# A nanobody against a DUF4926 domain-containing protein

Our target is a DUF4926 domain-containing protein from Sphingobacteriaceae.

Target sequence: MITINDNLPTSTLLELKVGDEITDGNTQSGTIKNIEISETDEFLMFIFQLEKQHLTVKKLKQVC

Starting nanobody, numbered sequentially along the chain: AVQLQASGGGFVQPGGSLRLSCAASGFTSNSILMGWFRQAPGKEREFVSAILWSSGIAYYADSVKGRFTISRDNSKNTVYLQMNSLRAEDTATYYCAAIALNQYGAGSRFQYWGQGTQVTVSS

Structure prediction before any mutation:
Amino acid sequence: MITINDNLPTSTLLELKVGDEITDGNTQSGTIKNIEISETDEFLMFIFQLEKQHLTVKKLKQVC
Amino acid sequence: AVQLQASGGGFVQPGGSLRLSCAASGFTSNSILMGWFRQAPGKEREFVSAILWSSGIAYYADSVKGRFTISRDNSKNTVYLQMNSLRAEDTATYYCAAIALNQYGAGSRFQYWGQGTQVTVSS
């Protein structure tokens, strides 16, 4: 089970797949049902769909 | 139709180098993240590296940082993975994969997958 937060490296986020178990480190946890990735000028946005909710992580695209 | 063609695998001794190529066709968007996963027998597929087509920003798994370099040639719609200082644990089938970003779709993560190319590192 992996804790999802803004400190998780982008490479770790890219390794996640449907069927993996994740948590926000608080009250929300579950199995990934879907992953959406979108791009803005500055960020990659990861949206992990769980059974009843989703978890979102926003990562700066810039190296470093 | 989107197609990904991976090549460049082979047999190499520990410490050696290989360069993988993945040619892409059929994409209609420039917002593409493209890269490599690998899977050894009896293990789960793992992320290796990826590069953003729009900016050239690259991402690497910790296990390959400093040894592998991903690059792109947008004029040829091709990405490359230069693998240096190869180790026995790098032995796997390497898969080119891509996702068109900012697109709606249930089950959307790396949506497109090429055929695997075998990399074997053995003395």

Every structure and binding outcome here is a computational estimate, and none has been measured.

## CDR2 and CDR3 at the interface

We begin with Leu33Asp, Leu52Tyr, Tyr59Val and Ser108Tyr in the binder. This variant's predicted affinity sinks far below that of the starting design, which remains our template, the best design so far. In the template, Leu33 and Tyr59 rest against the target's Leu14, Tyr59 also meets target Thr10 and Leu44, and Leu52 lies along target Lys61. The variant cannot be placed reliably, but a charge and a smaller side chain beside Leu14 plausibly spoil a hydrophobic patch.

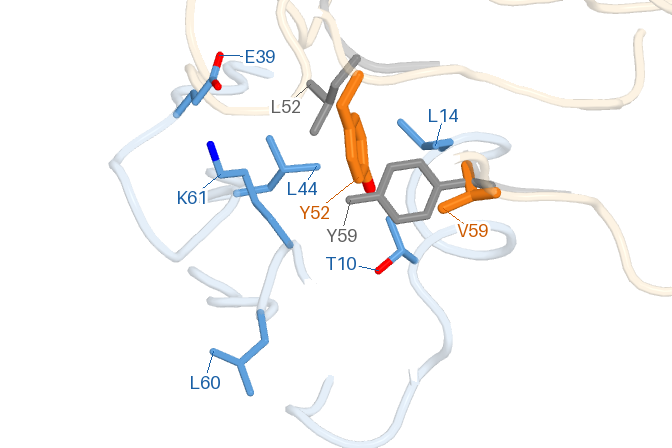
Tyr59Val and Leu52Tyr are overlaid on the earlier pose near target Thr10, Leu14 and Lys61, with old side chains gray, new ones orange and target residues blue. Throughout, dashed lines are the polar contacts of just the one model drawn; a bond that most other predictions lack is treated as absent in the text.

With Ile57Phe and Arg109Met, the binder's hold is expected to stay about the same, so we keep the template. Phe57 adds target Gln62 to its contacts with Lys61 and Val63. Arg109 donates hydrogen bonds to the backbone of target Leu14 and Leu16; methionine gives these up and settles against Leu14, Ile35, Ile37 and Phe46. It may be an even trade of polar bonds for hydrophobic packing.

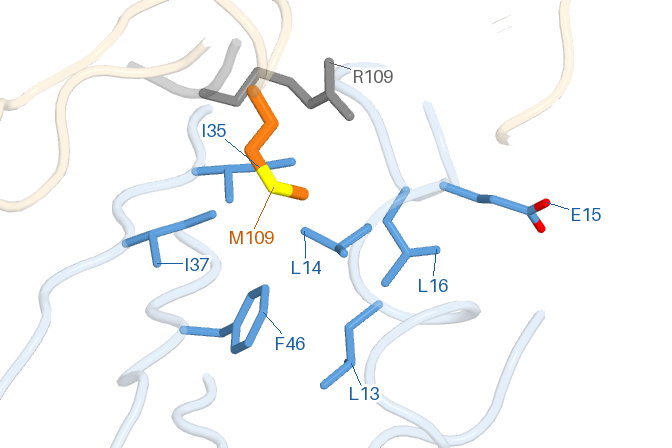
Arg109Met is shown among target Leu14, Leu16, Ile35, Ile37 and Phe46.

Applied together, Leu52Ser, Leu101Phe, Asn102His and Gly107Tyr are predicted to be detrimental to binding. The template's Leu101, Asn102 and Gly107 follow the target strand from Asn34 to Glu39, with Asn102 pairing backbone to backbone with Ile37. No dependable pose emerges, so we can only suspect that bulkier rings disturb this pairing, or that Ser52 is too small to cover target Lys61.

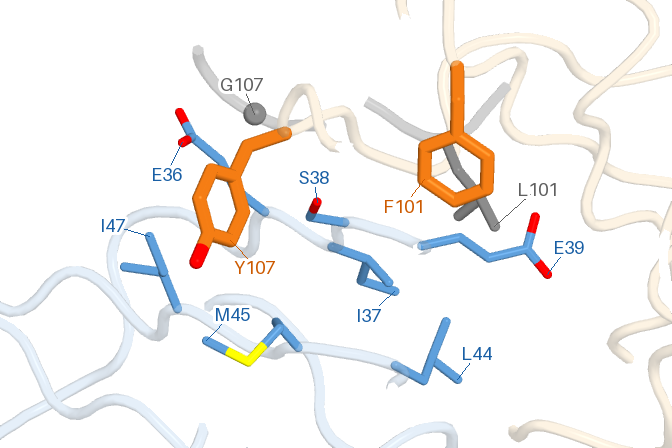
Leu101Phe and Gly107Tyr appear with target Glu36, Ile37, Ser38 and Glu39.

The Ala50Ile, Leu101Asn variant's computed affinity falls below the template's. Ala50 only grazes target Leu14, while Leu101 leans on target Ile37 and Glu39. The new binding geometry is uncertain; isoleucine may crowd its surroundings, and polar asparagine may be a poor partner for Ile37.

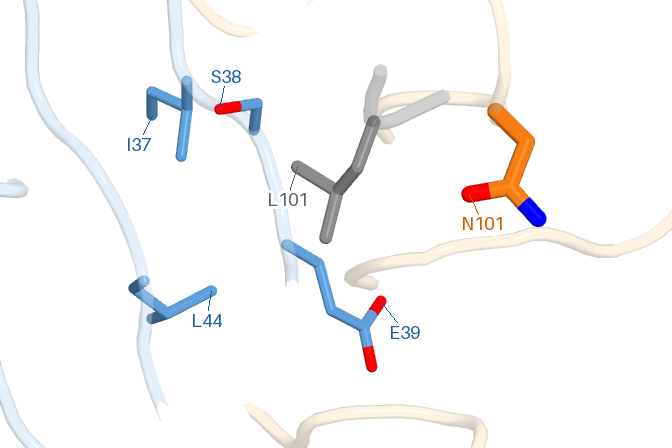
Leu101Asn is laid onto the earlier pose beside target Ile37, Glu39 and Leu44.

Provided Ala50Tyr and Ile57Asn are present, the modelled hold loosens. Again we have no trustworthy pose. Both larger residues at position 50 accompany a loss, which suggests limited room, though Asn57 could also forfeit isoleucine's packing against target Lys61 and Val63.

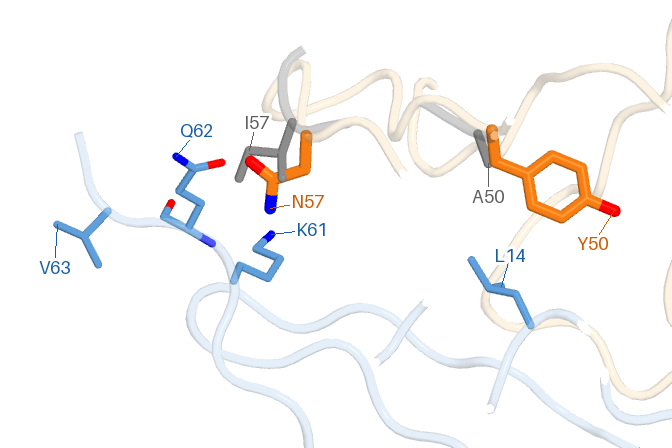
Ile57Asn and Ala50Tyr are drawn with target Leu14, Lys61, Gln62 and Val63.

## Around the CDR3 loop

Next, Ala106Leu and Phe110Arg are predicted to be neutral for binding. Position 106 swaps a glancing contact with target Asn34 for one with Glu36. Arg110 loses phenylalanine's packing on target Leu14, and Asn102 slips off target Ser38. The contacts don't explain why these losses cost so little.

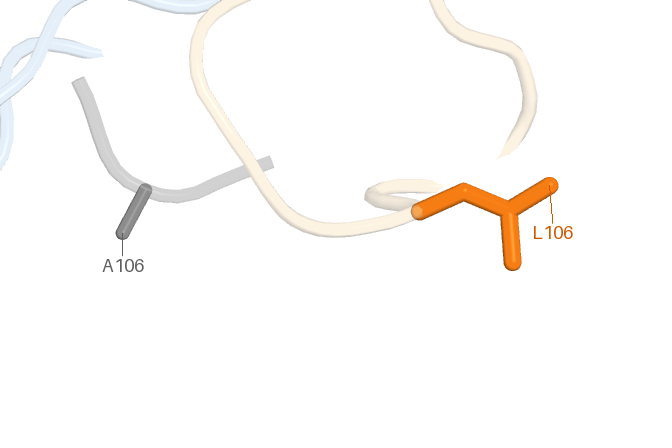
Ala106Leu is shown with the old binder laid onto the new pose and no target residue near enough to draw.

The Gln103Arg, Arg109Asn variant's predicted affinity stays level with the template's. Neither residue at 103 engages the target steadily. The shorter Asn109 keeps target Ile35 but drops the hydrogen bonds to the Leu14 and Leu16 backbone, so those bonds look dispensable.

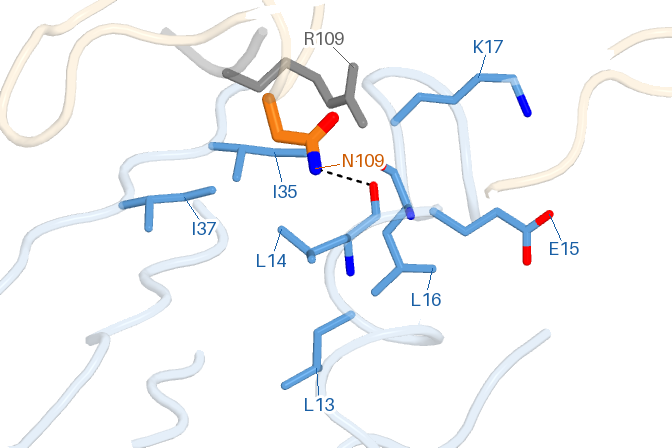
Arg109Asn appears with target Leu14, Leu16, Lys17 and Ile35.

Given Ser55Asp, Gln103Val, Tyr104Pro and Arg109Tyr, the binder's grip is expected to hold about steady. Asp55 forms a salt bridge with target Lys61 but also approaches the negative Glu39, and these effects may cancel. Tyr109 preserves arginine's hydrogen bonds while contacting target Leu14, Ile35 and Ile37. Pro104 just brushes target Glu36, and Val103 finds no lasting partner.

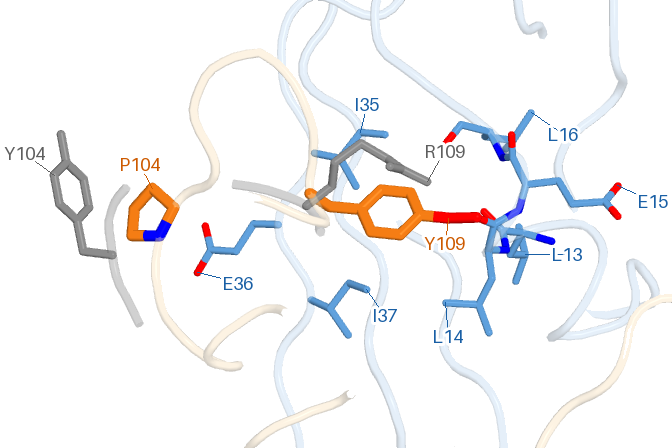
Arg109Tyr and Tyr104Pro are shown with target Leu14, Leu16, Ile35, Glu36 and Ile37.

The combination of Ser31Asn, Ile57Pro, Ser108Thr and Arg109Asn is computed to be neutral, leaving the starting design as our template. Thr108 loses the backbone hydrogen bond to target Asn34, and Asn109 makes only faint contact. Pro57 exchanges target Val63 for Gln62, while the hydrogen bond to target Glu39 passes from binder Ser54 to Ser55. The interface seems able to absorb these rearrangements.

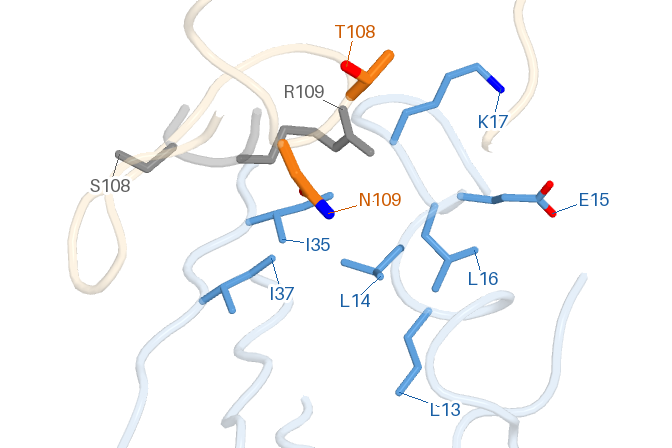
Arg109Asn and Ser108Thr are drawn near target Leu14, Leu16, Lys17 and Ile35.

The Ala106Tyr, Gly107Tyr, Ser108Lys variant's modelled affinity drops below the template's. In the template, Gly107 and Ser108 both use their backbones to hydrogen-bond with target Asn34. Large side chains may keep the loop from coming that close, although the variant's placement is too uncertain to confirm it.

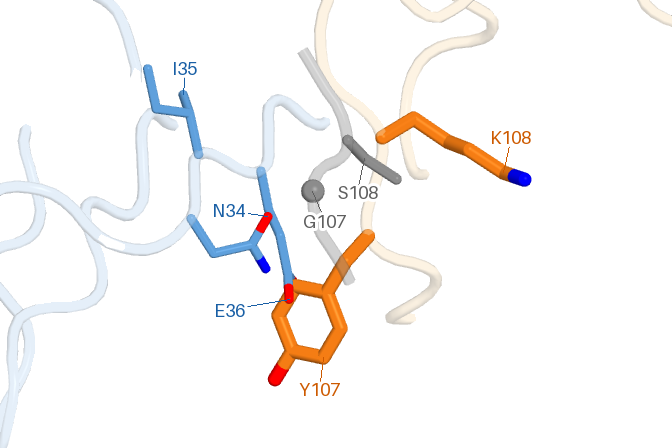
Gly107Tyr and Ser108Lys are overlaid on the earlier pose by target Asn34, Ile35 and Glu36.

## The target's hydrophobic patch and C-terminal tail

With Ser55Ile, Ile57Phe, Tyr104Pro and Arg109Met, the predicted hold tightens, and this variant becomes the template. Where Ser55 has no stable contact, Ile55 lies against target Lys61 and Gln62, and Phe57 extends along the tail over Gln62, Val63 and Cys64. Flexible, nonpolar Met109 nestles among target Leu14, Leu16, Ile35, Ile37, Phe46 and Phe48.

Remember that Ile57Phe and Arg109Met are neutral as a pair. The gain therefore seems to need Ile55, with its added packing, or Pro104, which hardly reaches target Glu36 but may stiffen CDR3. We can't separate the two.

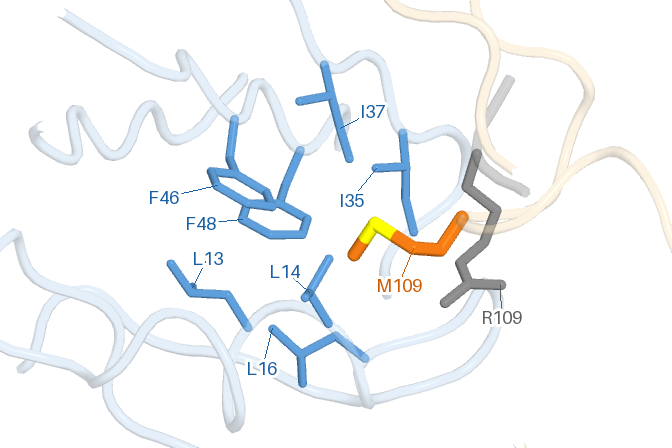
Arg109Met is shown among target Leu14, Leu16, Ile35, Ile37, Phe46 and Phe48.

Applied to this template, Ala58Pro and Ser108Ala are predicted to be beneficial, and we carry both forward. Position 58 has no persistent target contact before or after. Ser108 skims target Val18 and Ile35, Ala108 skims only Val18, and binder Leu33 eases away from target Leu14. These contacts don't account for the gain; an effect on loop shape is one possibility.

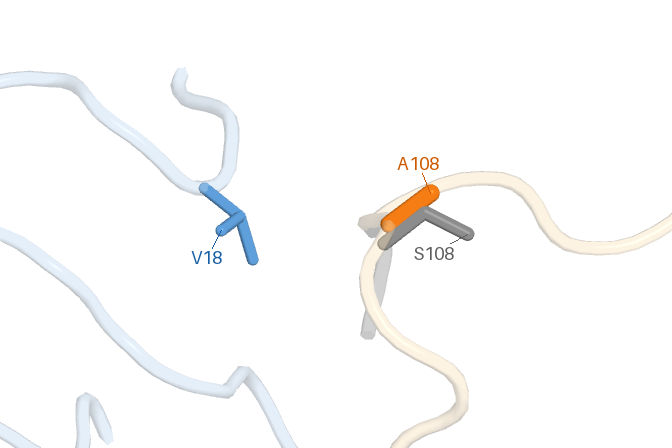
Ser108Ala appears beside target Val18.

The Phe57Val, Asn102Asp, Gly105Ser, Met109Leu variant's computed affinity sinks far below the template's. Val57 retains only Val63 on the target's tail, and Leu109 no longer reaches target Leu16 or Phe46. Ser105 keeps glycine's light contacts, but Asp102 loses the hydrogen bonds to the backbone of target Ile37 and Glu39, perhaps because this acidic strand repels it. With several anchors weakened at once, we can't blame just one.

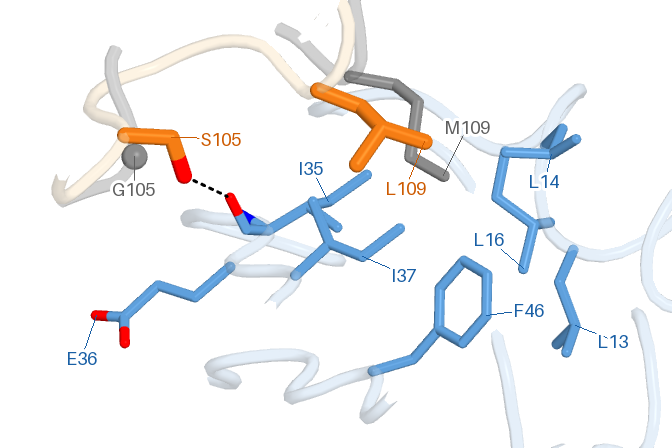
Met109Leu and Gly105Ser are drawn with target Leu14, Leu16, Ile35, Glu36, Ile37 and Phe46.

Once Ser31Asn, Leu33Thr, Tyr59Trp and Met109Asn are present, the hold is expected to loosen sharply. In the template, Ser31 hydrogen-bonds to target Glu39, while Tyr59 covers target Thr10 and Leu14 and bonds to the Lys61 backbone. The variant has no convincing pose. Tryptophan may not fit tyrosine's place, and Asn109, tolerated earlier in place of arginine, would now sacrifice methionine's hydrophobic packing.

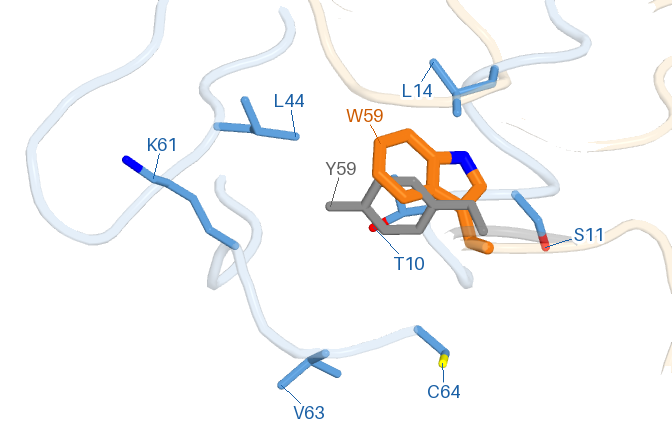
Tyr59Trp is laid onto the earlier pose near target Thr10, Ser11, Leu14 and Lys61.

## The loops around the target's Asn34 to Glu39 strand

Taken together, Ile32Val, Ala100Gln and Gln103Val are predicted to harm binding. Positions 32 and 100 make no sustained contact with the target in either form, and position 103 stays at the fringe of target Glu36 and Ile37. The contacts offer no explanation.

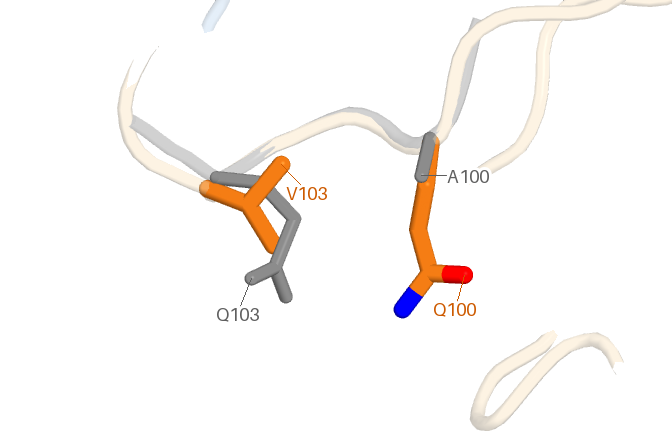
Gln103Val and Ala100Gln are shown with no target residue close enough to draw.

With just Ile32Val and Gln103Val, the variant's modelled affinity also falls below the template's. Val32 still lacks a steady partner, and Val103 still grazes target Glu36 and Ile37. So the loss doesn't require Ala100Gln, though its cause remains unclear.

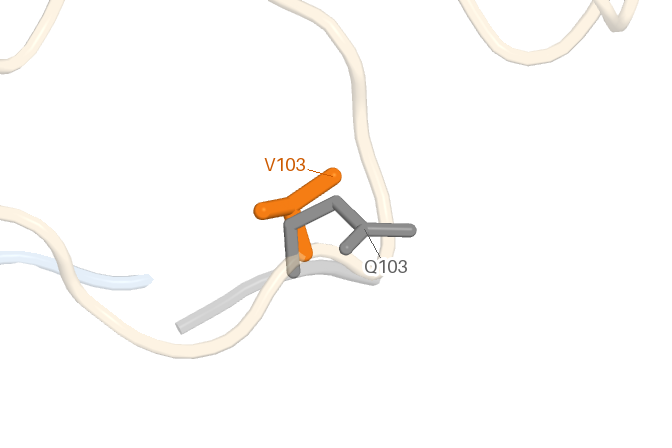
Gln103Val appears without any target residue in drawing range.

Given Ser31Tyr, Ser54His, Phe57Glu and Asn102Leu, the predicted grip weakens greatly. His54 keeps its hydrogen bond to target Glu39, but Tyr31 loses its own. Glu57 bonds to the backbone of target Gln62 while abandoning Val63 and Cys64. Leu102, with no side-chain amide, comes away from the strand, and neighbouring Leu101 loses target Ile37. Once more, a large loss coincides with broken strand pairing and thinner coverage of the tail.

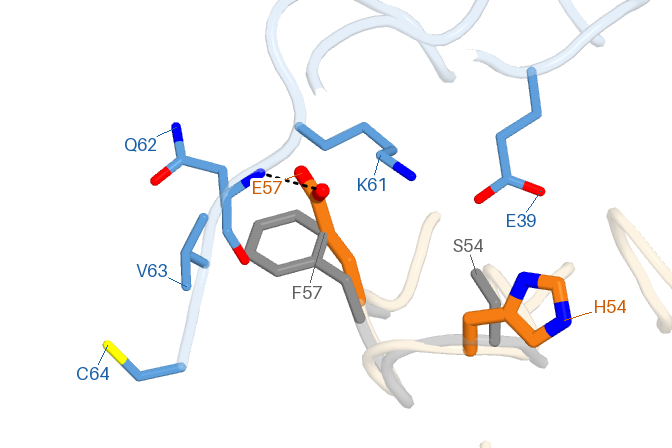
Phe57Glu and Ser54His are drawn with target Glu39, Gln62, Val63 and Cys64.

Applied to the template, Leu52Pro, Gly105Gln and Gly107Asp are computed to be strongly detrimental. Gln105 gains backbone pairing with target Ile35, and Asp107 merely brushes target Val18. But Pro52 gives up target Leu44 and Lys61, Ile55 stops packing against the tail, and Ser31 loses its bond to target Glu39. Proline may distort CDR2 by more than the new contacts can repay.

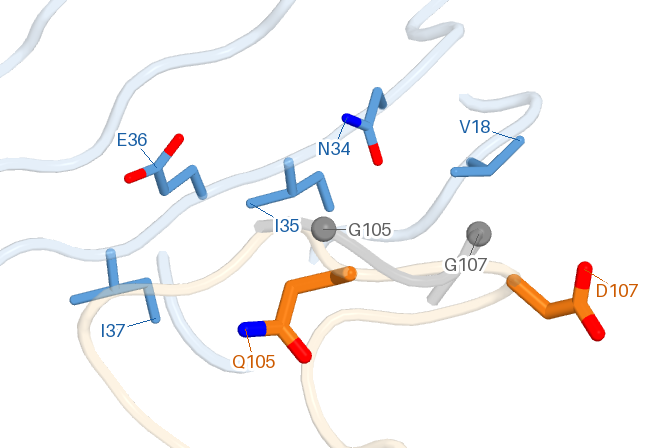
Gly105Gln and Gly107Asp are shown with target Val18, Asn34, Ile35 and Glu36.

The Ile32Val, Ile99Ala, Gln103Val variant's predicted affinity rises above the template's, and we keep all three mutations. The two valines alone are unfavorable, so the difference comes from Ile99Ala, at least in their company. Ala99 actually surrenders isoleucine's contact with target Ile37. Meanwhile, Gly107 gains backbone pairing with target Ile35, and Met109 picks up target Phe48 again. A smaller residue at the base of CDR3 may let the rest of the loop seat more closely.

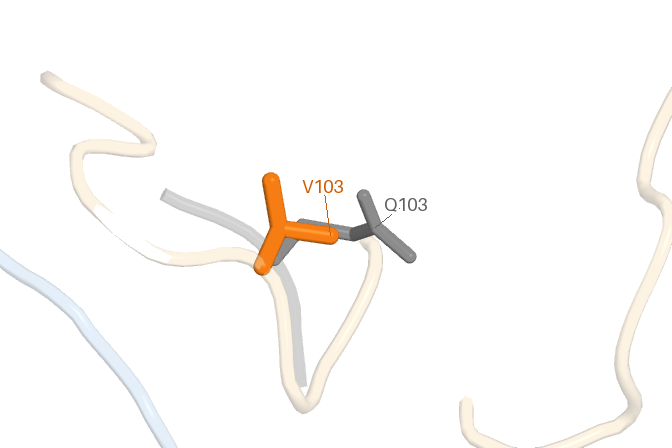
Gln103Val is shown with no target residue near enough to include.

## The whole interface

That last variant is the best overall, with predicted binding far better than the start's and a confidently modelled interface. It carries Ile32Val, Ser55Ile, Ile57Phe, Ala58Pro, Ile99Ala, Gln103Val, Tyr104Pro, Ser108Ala and Arg109Met.

Final sequence: AVQLQASGGGFVQPGGSLRLSCAASGFTSNSVLMGWFRQAPGKEREFVSAILWSIGFPYYADSVKGRFTISRDNSKNTVYLQMNSLRAEDTATYYCAAAALNVPGAGAMFQYWGQGTQVTVSS

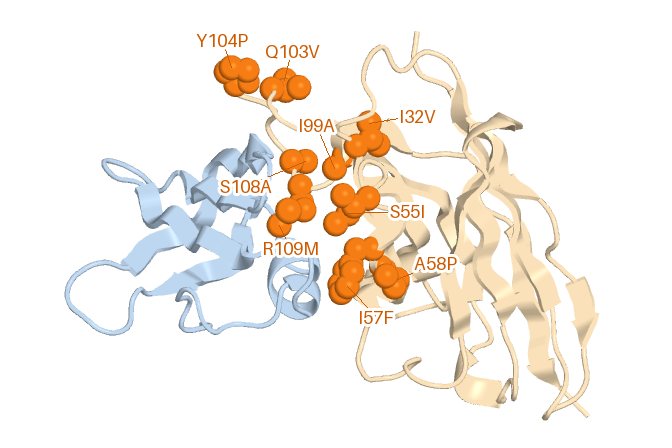
The whole final complex has the target in pale blue and the binder in pale orange, with side chains that differ from the start as orange spheres.

So what does this target want? Since the mutations come in groups, our answer is an inference. The predictions favor hydrophobic coverage of two regions together: binder Met109 in the patch between target Leu14, Ile35 and Phe46, and binder Leu52, Ile55 and Phe57 along the target's tail. Binder Phe47 and Tyr59 supply aromatic packing on the helix around target Leu14.

Along the target strand, they favor backbone pairing through binder Asn102 and Gly107, nonpolar Leu101 against target Ile37, and small hydrogen-bonding serines at 31 and 54 facing target Glu39. Alanine at 99 is preferred to isoleucine alongside Val32 and Val103, even though it touches the target less.

They disfavor variants that enlarge binder Ala50 or Gly107, make Leu33 polar, or replace Leu52, Tyr59, Leu101 or Asn102. The favored binder covers the target's nonpolar surfaces while leaving CDR3 room to lie against the strand.